# Lecture notes: editing a nanobody against a TrmB-family transcription regulator

The target is the N-terminal domain of a TrmB-family transcription regulator from Bacteria.

Target sequence: MNNDHAKPSMNQEIFKLGFGVETISVYLLCCGLTDQGAVISTKNLLGVWNGKPEALYEGIKILEERNILLKIISDLEDKSVYKLTDIKSWKP

Starting nanobody: QVQLQESGGGLVQAGGSLRLSCAVSGITVSTAALYWYRQAPGKQRELVAIIGNGFPPLYADSAKGRFTISRDNTKNTVYLQMDNLKPEDTAVYYCNAYRGLSDYWGQGTQVTVSS

Predicted structure:
Amino acid sequence: MNNDHAKPSMNQEIFKLGFGVETISVYLLCCGLTDQGAVISTKNLLGVWNGKPEALYEGIKILEERNILLKIISDLEDKSVYKLTDIKSWKP
Amino acid sequence: QVQLQESGGGLVQAGGSLRLSCAVSGITVSTAALYWYRQAPGKQRELVAIIGNGFPPLYADSAKGRFTISRDNTKNTVYLQMDNLKPEDTAVYYCNAYRGLSDYWGQGTQVTVSS
């Protein structure tokens, strides 16, 4: 879906930051969720993740450290919720 | 242009109920994640509930069992049913819509719960 007032979620700069394939996959899943109007949460990501959970958690951590994901709610377990950020906020 | 307009707030006694509405124009509510936040005077804004596609709604611990988020796609409207209200629920309640990188906010509606 393309909306004149909405920014596209996926940004090609993700491929230039030196991330491994699992971290890039986490980013792309986040883009897919938000583009469909789904919530980017640890629970929703686990539901679509086909690798080991540890790799998902590490990918999320890396994306947070670079300000690519912004945590909105922290839960004690798998219910943290995130929003993707604009490229302007990313840390190279 | 996307516009979110909250309504349904007011003064209610403890133990009472209110239903908040968020009328949305400019985007289709079934294509976005919809959030209710609240902010009491002097406090940080806090998340109350979320409804998104493909997954069950999510609630803050303070709202579980008392509040229910829902949406009516024919009216392009999101609701927050608030039951068993307590004085600590007193706050301005904000509707928020999020899709892709786009983040839209309403102006808020006041809920005041008297003891």

Every structure and every outcome below is computed: each verdict comes from how a structure prediction model scored the interface, and nothing was measured in a laboratory. Residues are numbered sequentially along each chain, not by an antibody scheme.

1. Round 1 made the edit N96L, in CDR3 of the starting design, the first incumbent. The edited binder was inferior by the score, and the incumbent stayed. N96 had hydrogen-bonded to K83, a lysine on a strand of the target. L96 made no steady contact with the target, and the binder's Y35 lost its packing against the same lysine. A likely reason is that leucine, greasy and unable to hydrogen-bond through its side chain, is a poor partner for a charged lysine.

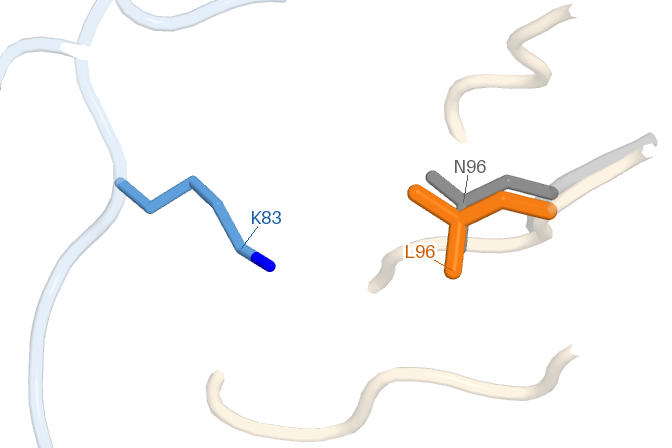
Close-up of N96L, with the old side chain in gray, the new one in orange and the target's K83 in blue. Dashes in these pictures mark polar contacts in a single prediction; the text goes by what most predictions agree on, which may be fewer bonds.

2. Round 2 returned to the same position with N96S. By the model, this binder was about as likely to bind as the incumbent, which was kept. S96 is shorter than asparagine, and it lost the hydrogen bond to the target's K83, keeping only a slight contact. Since that loss cost nothing clear, the hydrogen bond itself may matter less than having a small, polar residue beside the lysine.

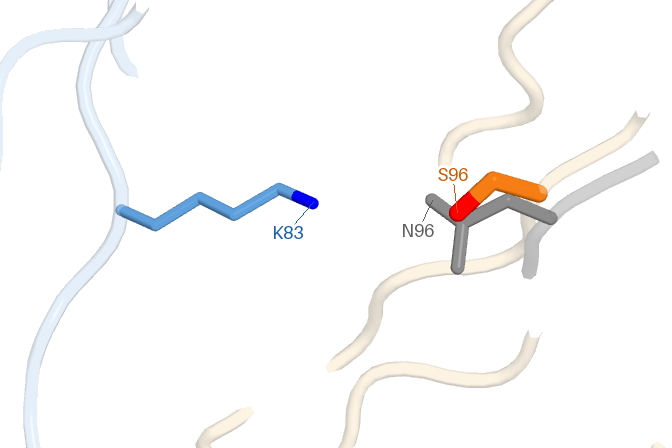
Close-up of N96S, with the target's K83 drawn.

3. Round 3 made the edit L101S, also in CDR3. It was expected to hurt binding badly, and the incumbent stayed. L101 had packed on S9, in a loop near the start of the target, and on L84, on the strand next to K83. With serine there, the model could no longer place the residue with confidence. Serine is small and polar, so it probably cannot replace the greasy surface that leucine offered to L84.

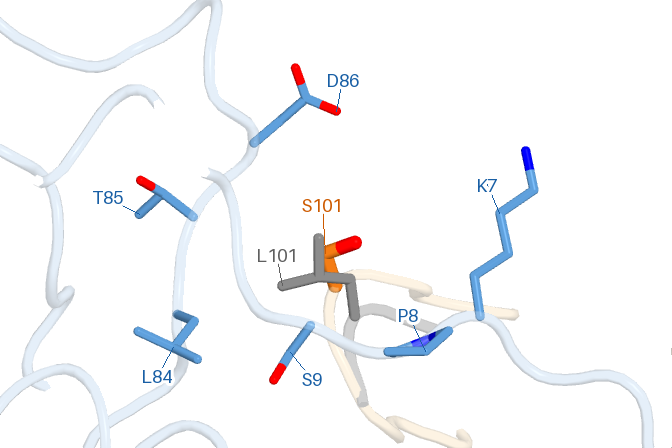
Close-up of L101S, with the target's K7, P8, S9, L84, T85 and D86 drawn.

4. Round 4 made the edit G100V, next door in CDR3. The result was inferior by the score, and the incumbent stayed. G100 had used its backbone alone, forming hydrogen bonds with T34 at the start of a target helix. V100 lost those bonds and came only lightly near A6 and K7. The added bulk of valine probably kept the loop from sitting as close as glycine had allowed.

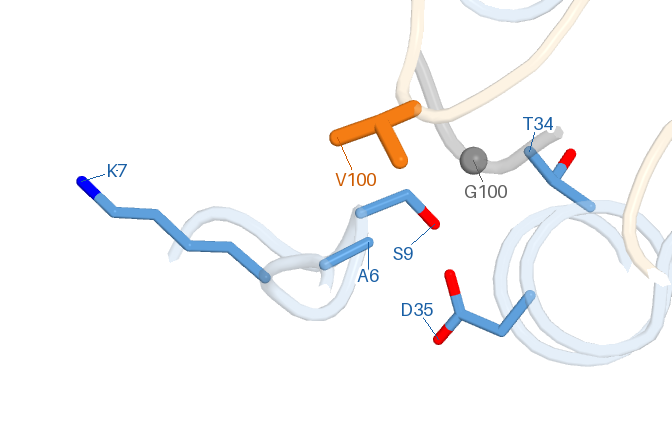
Close-up of G100V, with the target's A6, K7, S9, T34 and D35 drawn.

5. Round 5 made the edit R99S, in CDR3. The model saw no real change in the likelihood of binding, and the incumbent was kept. R99 had made only light contact with the target's T34 and D35, and S99 made none that was steady. The predicted pose also moved, and G100 lost its backbone hydrogen bonds with T34. An arginine doing so little may simply have had little to lose, although the contacts do not show why the loss at G100 went unpunished.

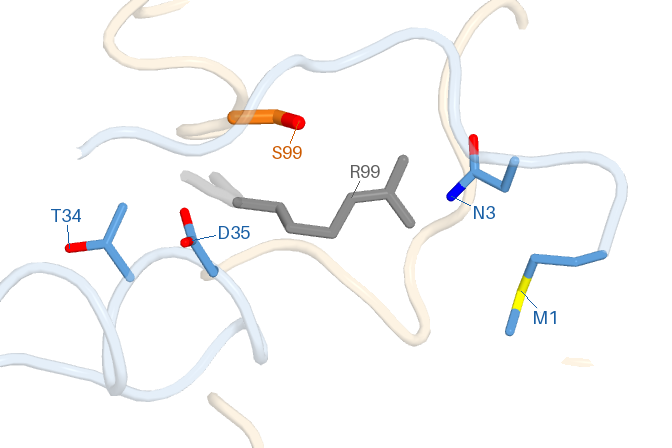
Close-up of R99S, with the target's M1, N3, T34 and D35 drawn.

6. Round 6 made the edit A33Y, in CDR1. This binder was predicted to bind much worse, so the incumbent stayed. A33 had lain lightly against G37, A38 and V39, a loop of the target. Y33 could not be placed with confidence. The likely problem is size: a tyrosine is far larger than the alanine that had fitted there.

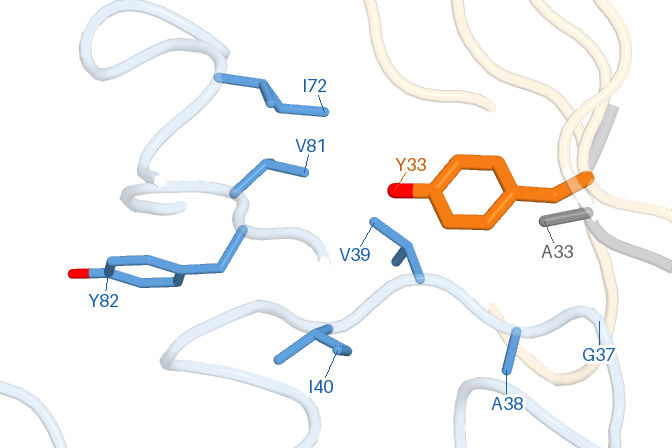
Close-up of A33Y, with the target's G37, A38, V39, I40, I72, V81 and Y82 drawn.

7. Round 7 made the edit T31L, in CDR1. It was superior by the score and became the incumbent. The residue's own contacts hardly changed, since both T31 and L31 lay lightly against the target's Q36 and G37. Elsewhere, the binder's I27 and R99 now packed on D4, near the target's start, while G100 lost its backbone hydrogen bonds with T34. Leucine's larger, greasier side chain may suit this spot better, but its direct contacts do not prove it.

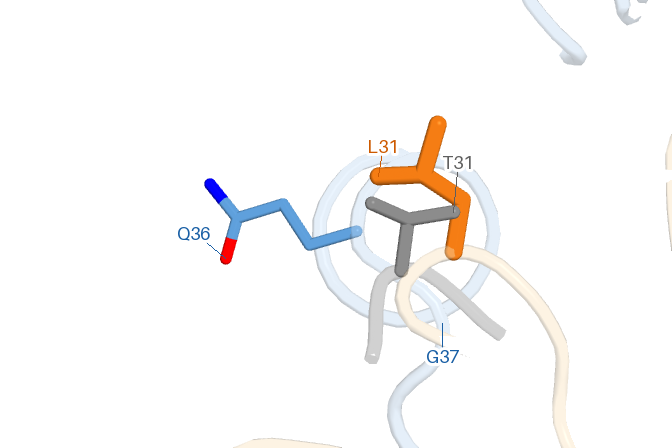
Close-up of T31L, with the target's Q36 and G37 drawn.

8. Round 8 made the edit N53S, in CDR2 of the T31L design. It was expected to hurt, and the incumbent stayed. N53 had been well anchored: its side chain hydrogen-bonded to the backbone of the target's Q36, its backbone bonded with that of G37, and it packed on G37. S53 kept no steady contact. The whole pose shifted, and I27 and T28 lost their contacts with D4, although A33 gained a backbone hydrogen bond with G37 and packing on V39. The shorter serine may have held the loop less firmly in this design.

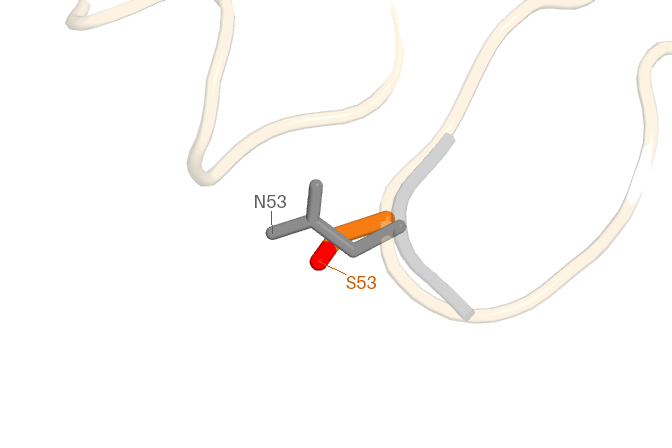
Close-up of N53S, with the old binder laid onto the new pose and no target residue close enough to be drawn.

9. Round 9 made the edit G52D, in CDR2. By the model, the new binder was less likely to bind, and the incumbent stayed. On its own terms the residue did well: G52 had only skimmed the target's G37 and V39, while D52 packed on V39 and hydrogen-bonded to N44. But the pose shifted, I27 and T28 let go of D4, and Y35 lost K83. The new side chain probably needed room that glycine had left free, at the expense of contacts elsewhere.

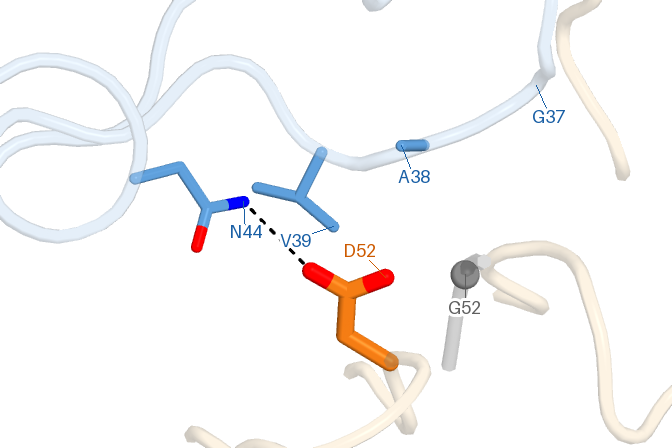
Close-up of G52D, with the target's G37, A38, V39 and N44 drawn.

10. Round 10 made the edit G26T, at the start of CDR1. It was inferior by the score, so the incumbent stayed. G26 had only light contact with the target's N2 and D4, and T26 had none that was steady. G100 regained its backbone hydrogen bonds with T34 and L58 packed on L76, but F55 lost L33 and A38, and L47 lost I73. A side chain where there had been none may have disturbed the fit, though the contacts do not settle the point.

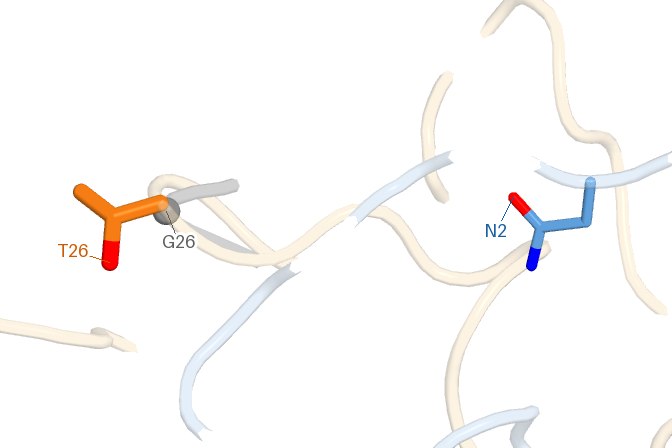
Close-up of G26T, with the target's N2 drawn.

11. Round 11 made the edit Y35N, in CDR1. It was predicted to bind far worse, and the incumbent stayed. Y35 had laid its aromatic ring against the target's K83, and N35 found no steady contact. Y98 also lost its hydrogen bond to the backbone of L84, and R99 lost D4. G100 again regained its bonds with T34, and these did not make up for the damage. Asparagine lacks the broad ring that can rest against a lysine, which is the likeliest reason for the drop.

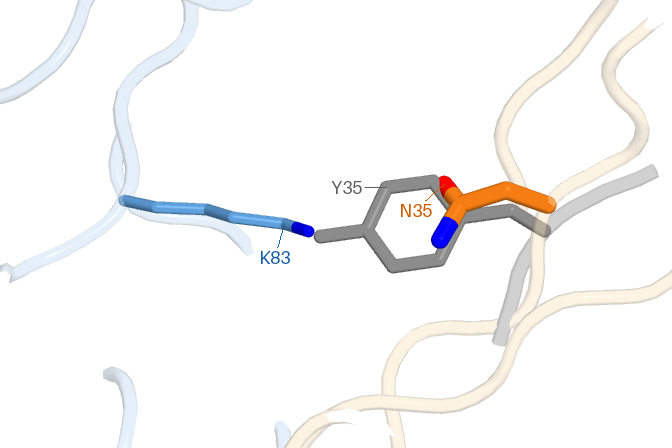
Close-up of Y35N, with the target's K83 drawn.

12. Round 12 made the edit T28S, in CDR1. The model expected it to hurt, and the incumbent stayed. T28 had hydrogen-bonded to the target's N2, made a backbone hydrogen bond to D4 and packed on D4. S28 kept only a light touch on N2, while L31 moved onto D4. Serine still has a hydroxyl but lacks threonine's methyl group, so the lost bulk probably loosened the fit.

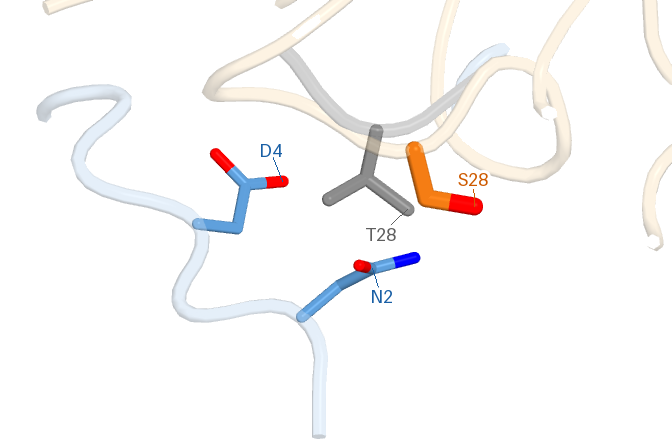
Close-up of T28S, with the target's N2 and D4 drawn.

13. Round 13 made the edit L31Q, in CDR1. This version was less likely to bind, by the model, and the incumbent stayed. Q31 still lay lightly near Q36 and G37 of the target, and now near D4 too. The pose shifted, however: T28 lost its backbone hydrogen bond to D4, R99 lost its packing there, and I50 lost V39. Glutamine is about as long as leucine but polar, which suggests that greasiness is useful here.

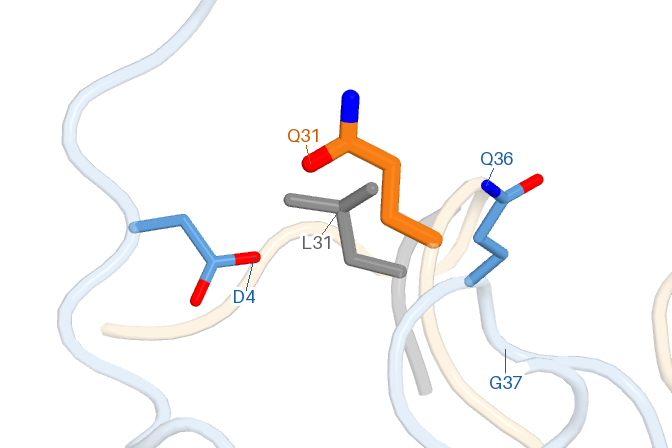
Close-up of L31Q, with the target's D4, Q36 and G37 drawn.

14. Round 14 made the edit A33T, in CDR1. The score hardly distinguished it from the incumbent, which was kept. Where A33 had only light contacts, T33 used its side chain to hydrogen-bond to the backbone of the target's G37 and A38. K64 also packed on E77. Threonine is only modestly larger than alanine, so it probably fits, but the new bonds brought no clear predicted benefit.

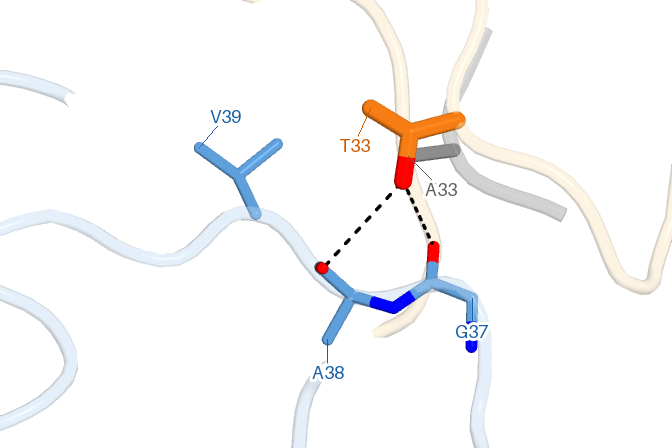
Close-up of A33T, with the target's G37, A38 and V39 drawn.

15. Round 15 made the edit Y98F, in CDR3. It was expected to help, and it became the incumbent. Y98 had packed on the target's T34 and K83 and hydrogen-bonded to the backbone of L84. F98 kept K83 but lost both T34 and the hydrogen bond, and I50 lost V81. The contacts alone do not explain a gain. One possibility is that the ring against K83 was the useful part, and the hydroxyl cost more to bury than its bond returned.

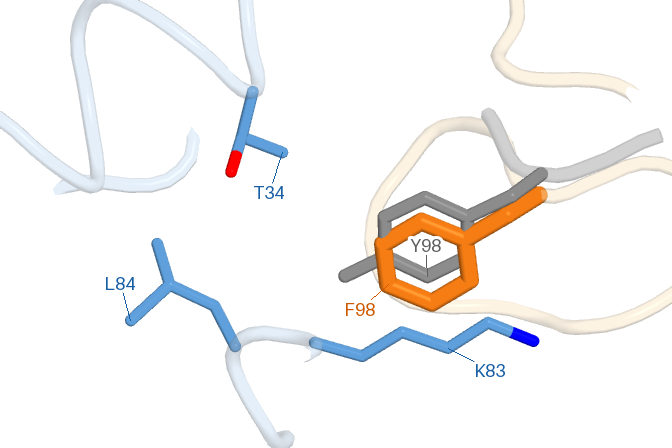
Close-up of Y98F, with the target's T34, K83 and L84 drawn.

16. Round 16 made the edit G52V, in CDR2. It was far inferior by the score, and the incumbent stayed. V52 packed on the target's A38 and V39, more than G52 had managed. In exchange, N53 lost its packing on G37 and N96 its hydrogen bond to K83. As with aspartate at this position, the side chain's bulk probably cost more than its own contacts gave back.

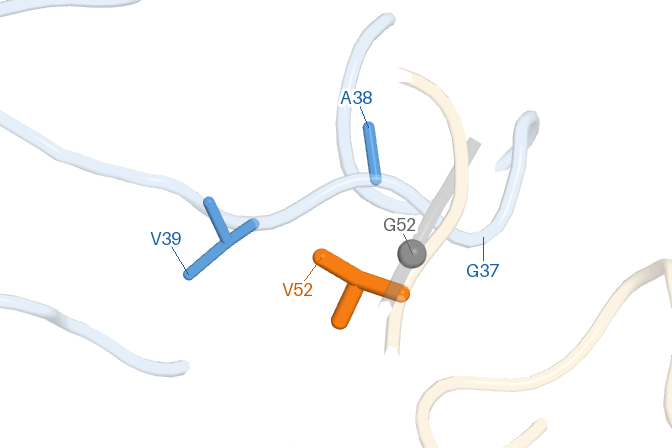
Close-up of G52V, with the target's G37, A38 and V39 drawn.

17. Round 17 made the edit I51P, in CDR2. It was predicted to bind worse, and the incumbent stayed. I51 had only grazed the target's V39, and P51 reached nothing steadily. N53 lost its backbone hydrogen bond with G37 and T28 its packing on D4, while L31 gained a backbone bond with G37 and F98 packed on T34. Proline is rigid, and it may have reshaped the loop around it.

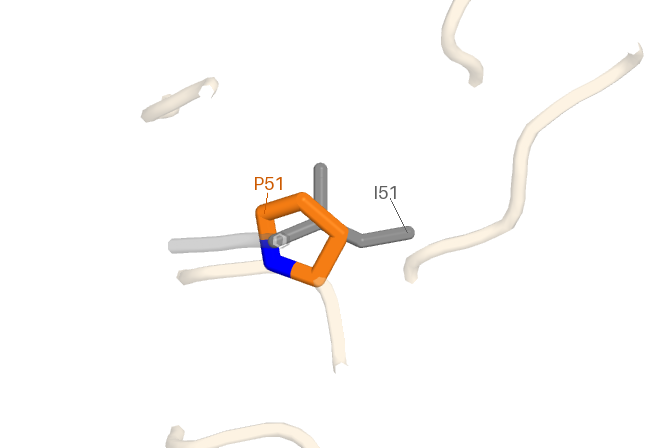
Close-up of I51P, with no target residue close enough to be drawn.

18. Round 18 made the edit N53S again, now in a design that also carried Y98F. This time it was superior by the score and became the incumbent. S53 hydrogen-bonded through its side chain to the backbone of the target's Q36 and A38, and kept its backbone bond with G37. I50 packed on V81 and L58 on K79, although K64 now sat close to K79, like charge near like. Small, polar serine evidently can serve this loop, but only when the modelled pose holds.

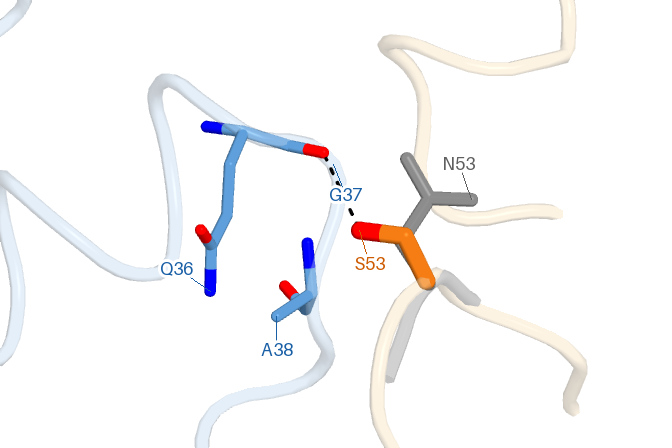
Close-up of N53S, with the target's Q36, G37 and A38 drawn.

19. Round 19 made the edit L31V, in CDR1. It was predicted to bind far worse, and the incumbent stayed. L31 had lain lightly along T34, D35, Q36 and G37 of the target, and V31 kept no steady contact. The pose shifted, and I27 and T28 lost D4, while A33 and F55 packed on V39. Valine is greasy but shorter, so reach probably matters here as well.

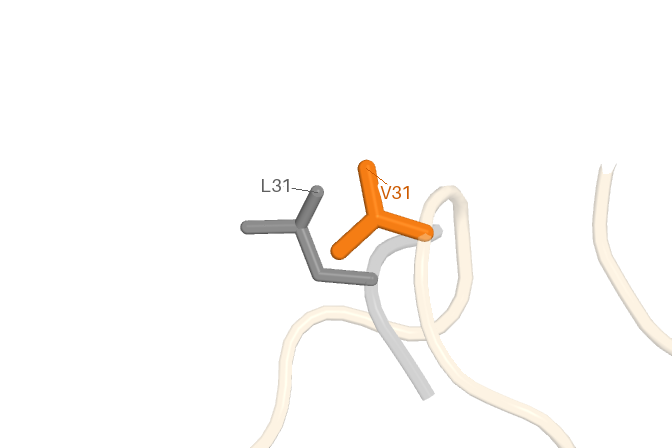
Close-up of L31V, with the old binder laid onto the new pose and no target residue close enough to be drawn.

The best design was the incumbent from round 18, which carries T31L, Y98F and N53S. It was predicted to bind far better than the starting nanobody.

Final nanobody: QVQLQESGGGLVQAGGSLRLSCAVSGITVSLAALYWYRQAPGKQRELVAIIGSGFPPLYADSAKGRFTISRDNTKNTVYLQMDNLKPEDTAVYYCNAFRGLSDYWGQGTQVTVSS

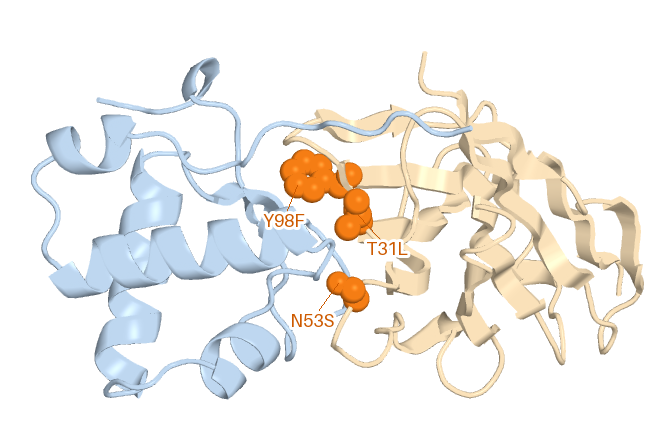
The whole final complex, with the target in pale blue, the binder in pale orange and the side chains that differ from the start as orange spheres.

What this target wants from a binder, as far as the predictions go, begins with its lysine K83. They favor aromatic rings against it, tyrosine at 35 and phenylalanine at 98, with a small polar residue rather than leucine at 96. D103 also forms a modelled salt bridge with K83, though no edit tested it. Beside that lysine, position 101 favors a greasy leucine that can reach S9 and L84.

The target's loop from Q36 to V39 calls for a close, compact fit. Position 31 favors leucine over threonine, glutamine or valine. Position 33 should stay small: alanine and threonine scored alike, while tyrosine was far worse. Position 53 favors a small polar residue, but serine helped only once Y98F was present, so its value depends on the rest of the design.

Near the target's start, threonine at 28 is favored over serine for holding N2 and D4. In the final model R99 forms a salt bridge with D4. Removing that arginine made no clear difference in the starting design, where it did not yet reach D4, and it was not tested again.

The predictions advise against side chains at glycines 26, 52 and 100, and against proline at 51, each judged on only one or two edits. They also warn against counting contacts: G100's backbone bonds with T34 were lost in a better design and regained in worse ones. An edit is best judged by whether the whole pose holds, not only by what the new residue touches.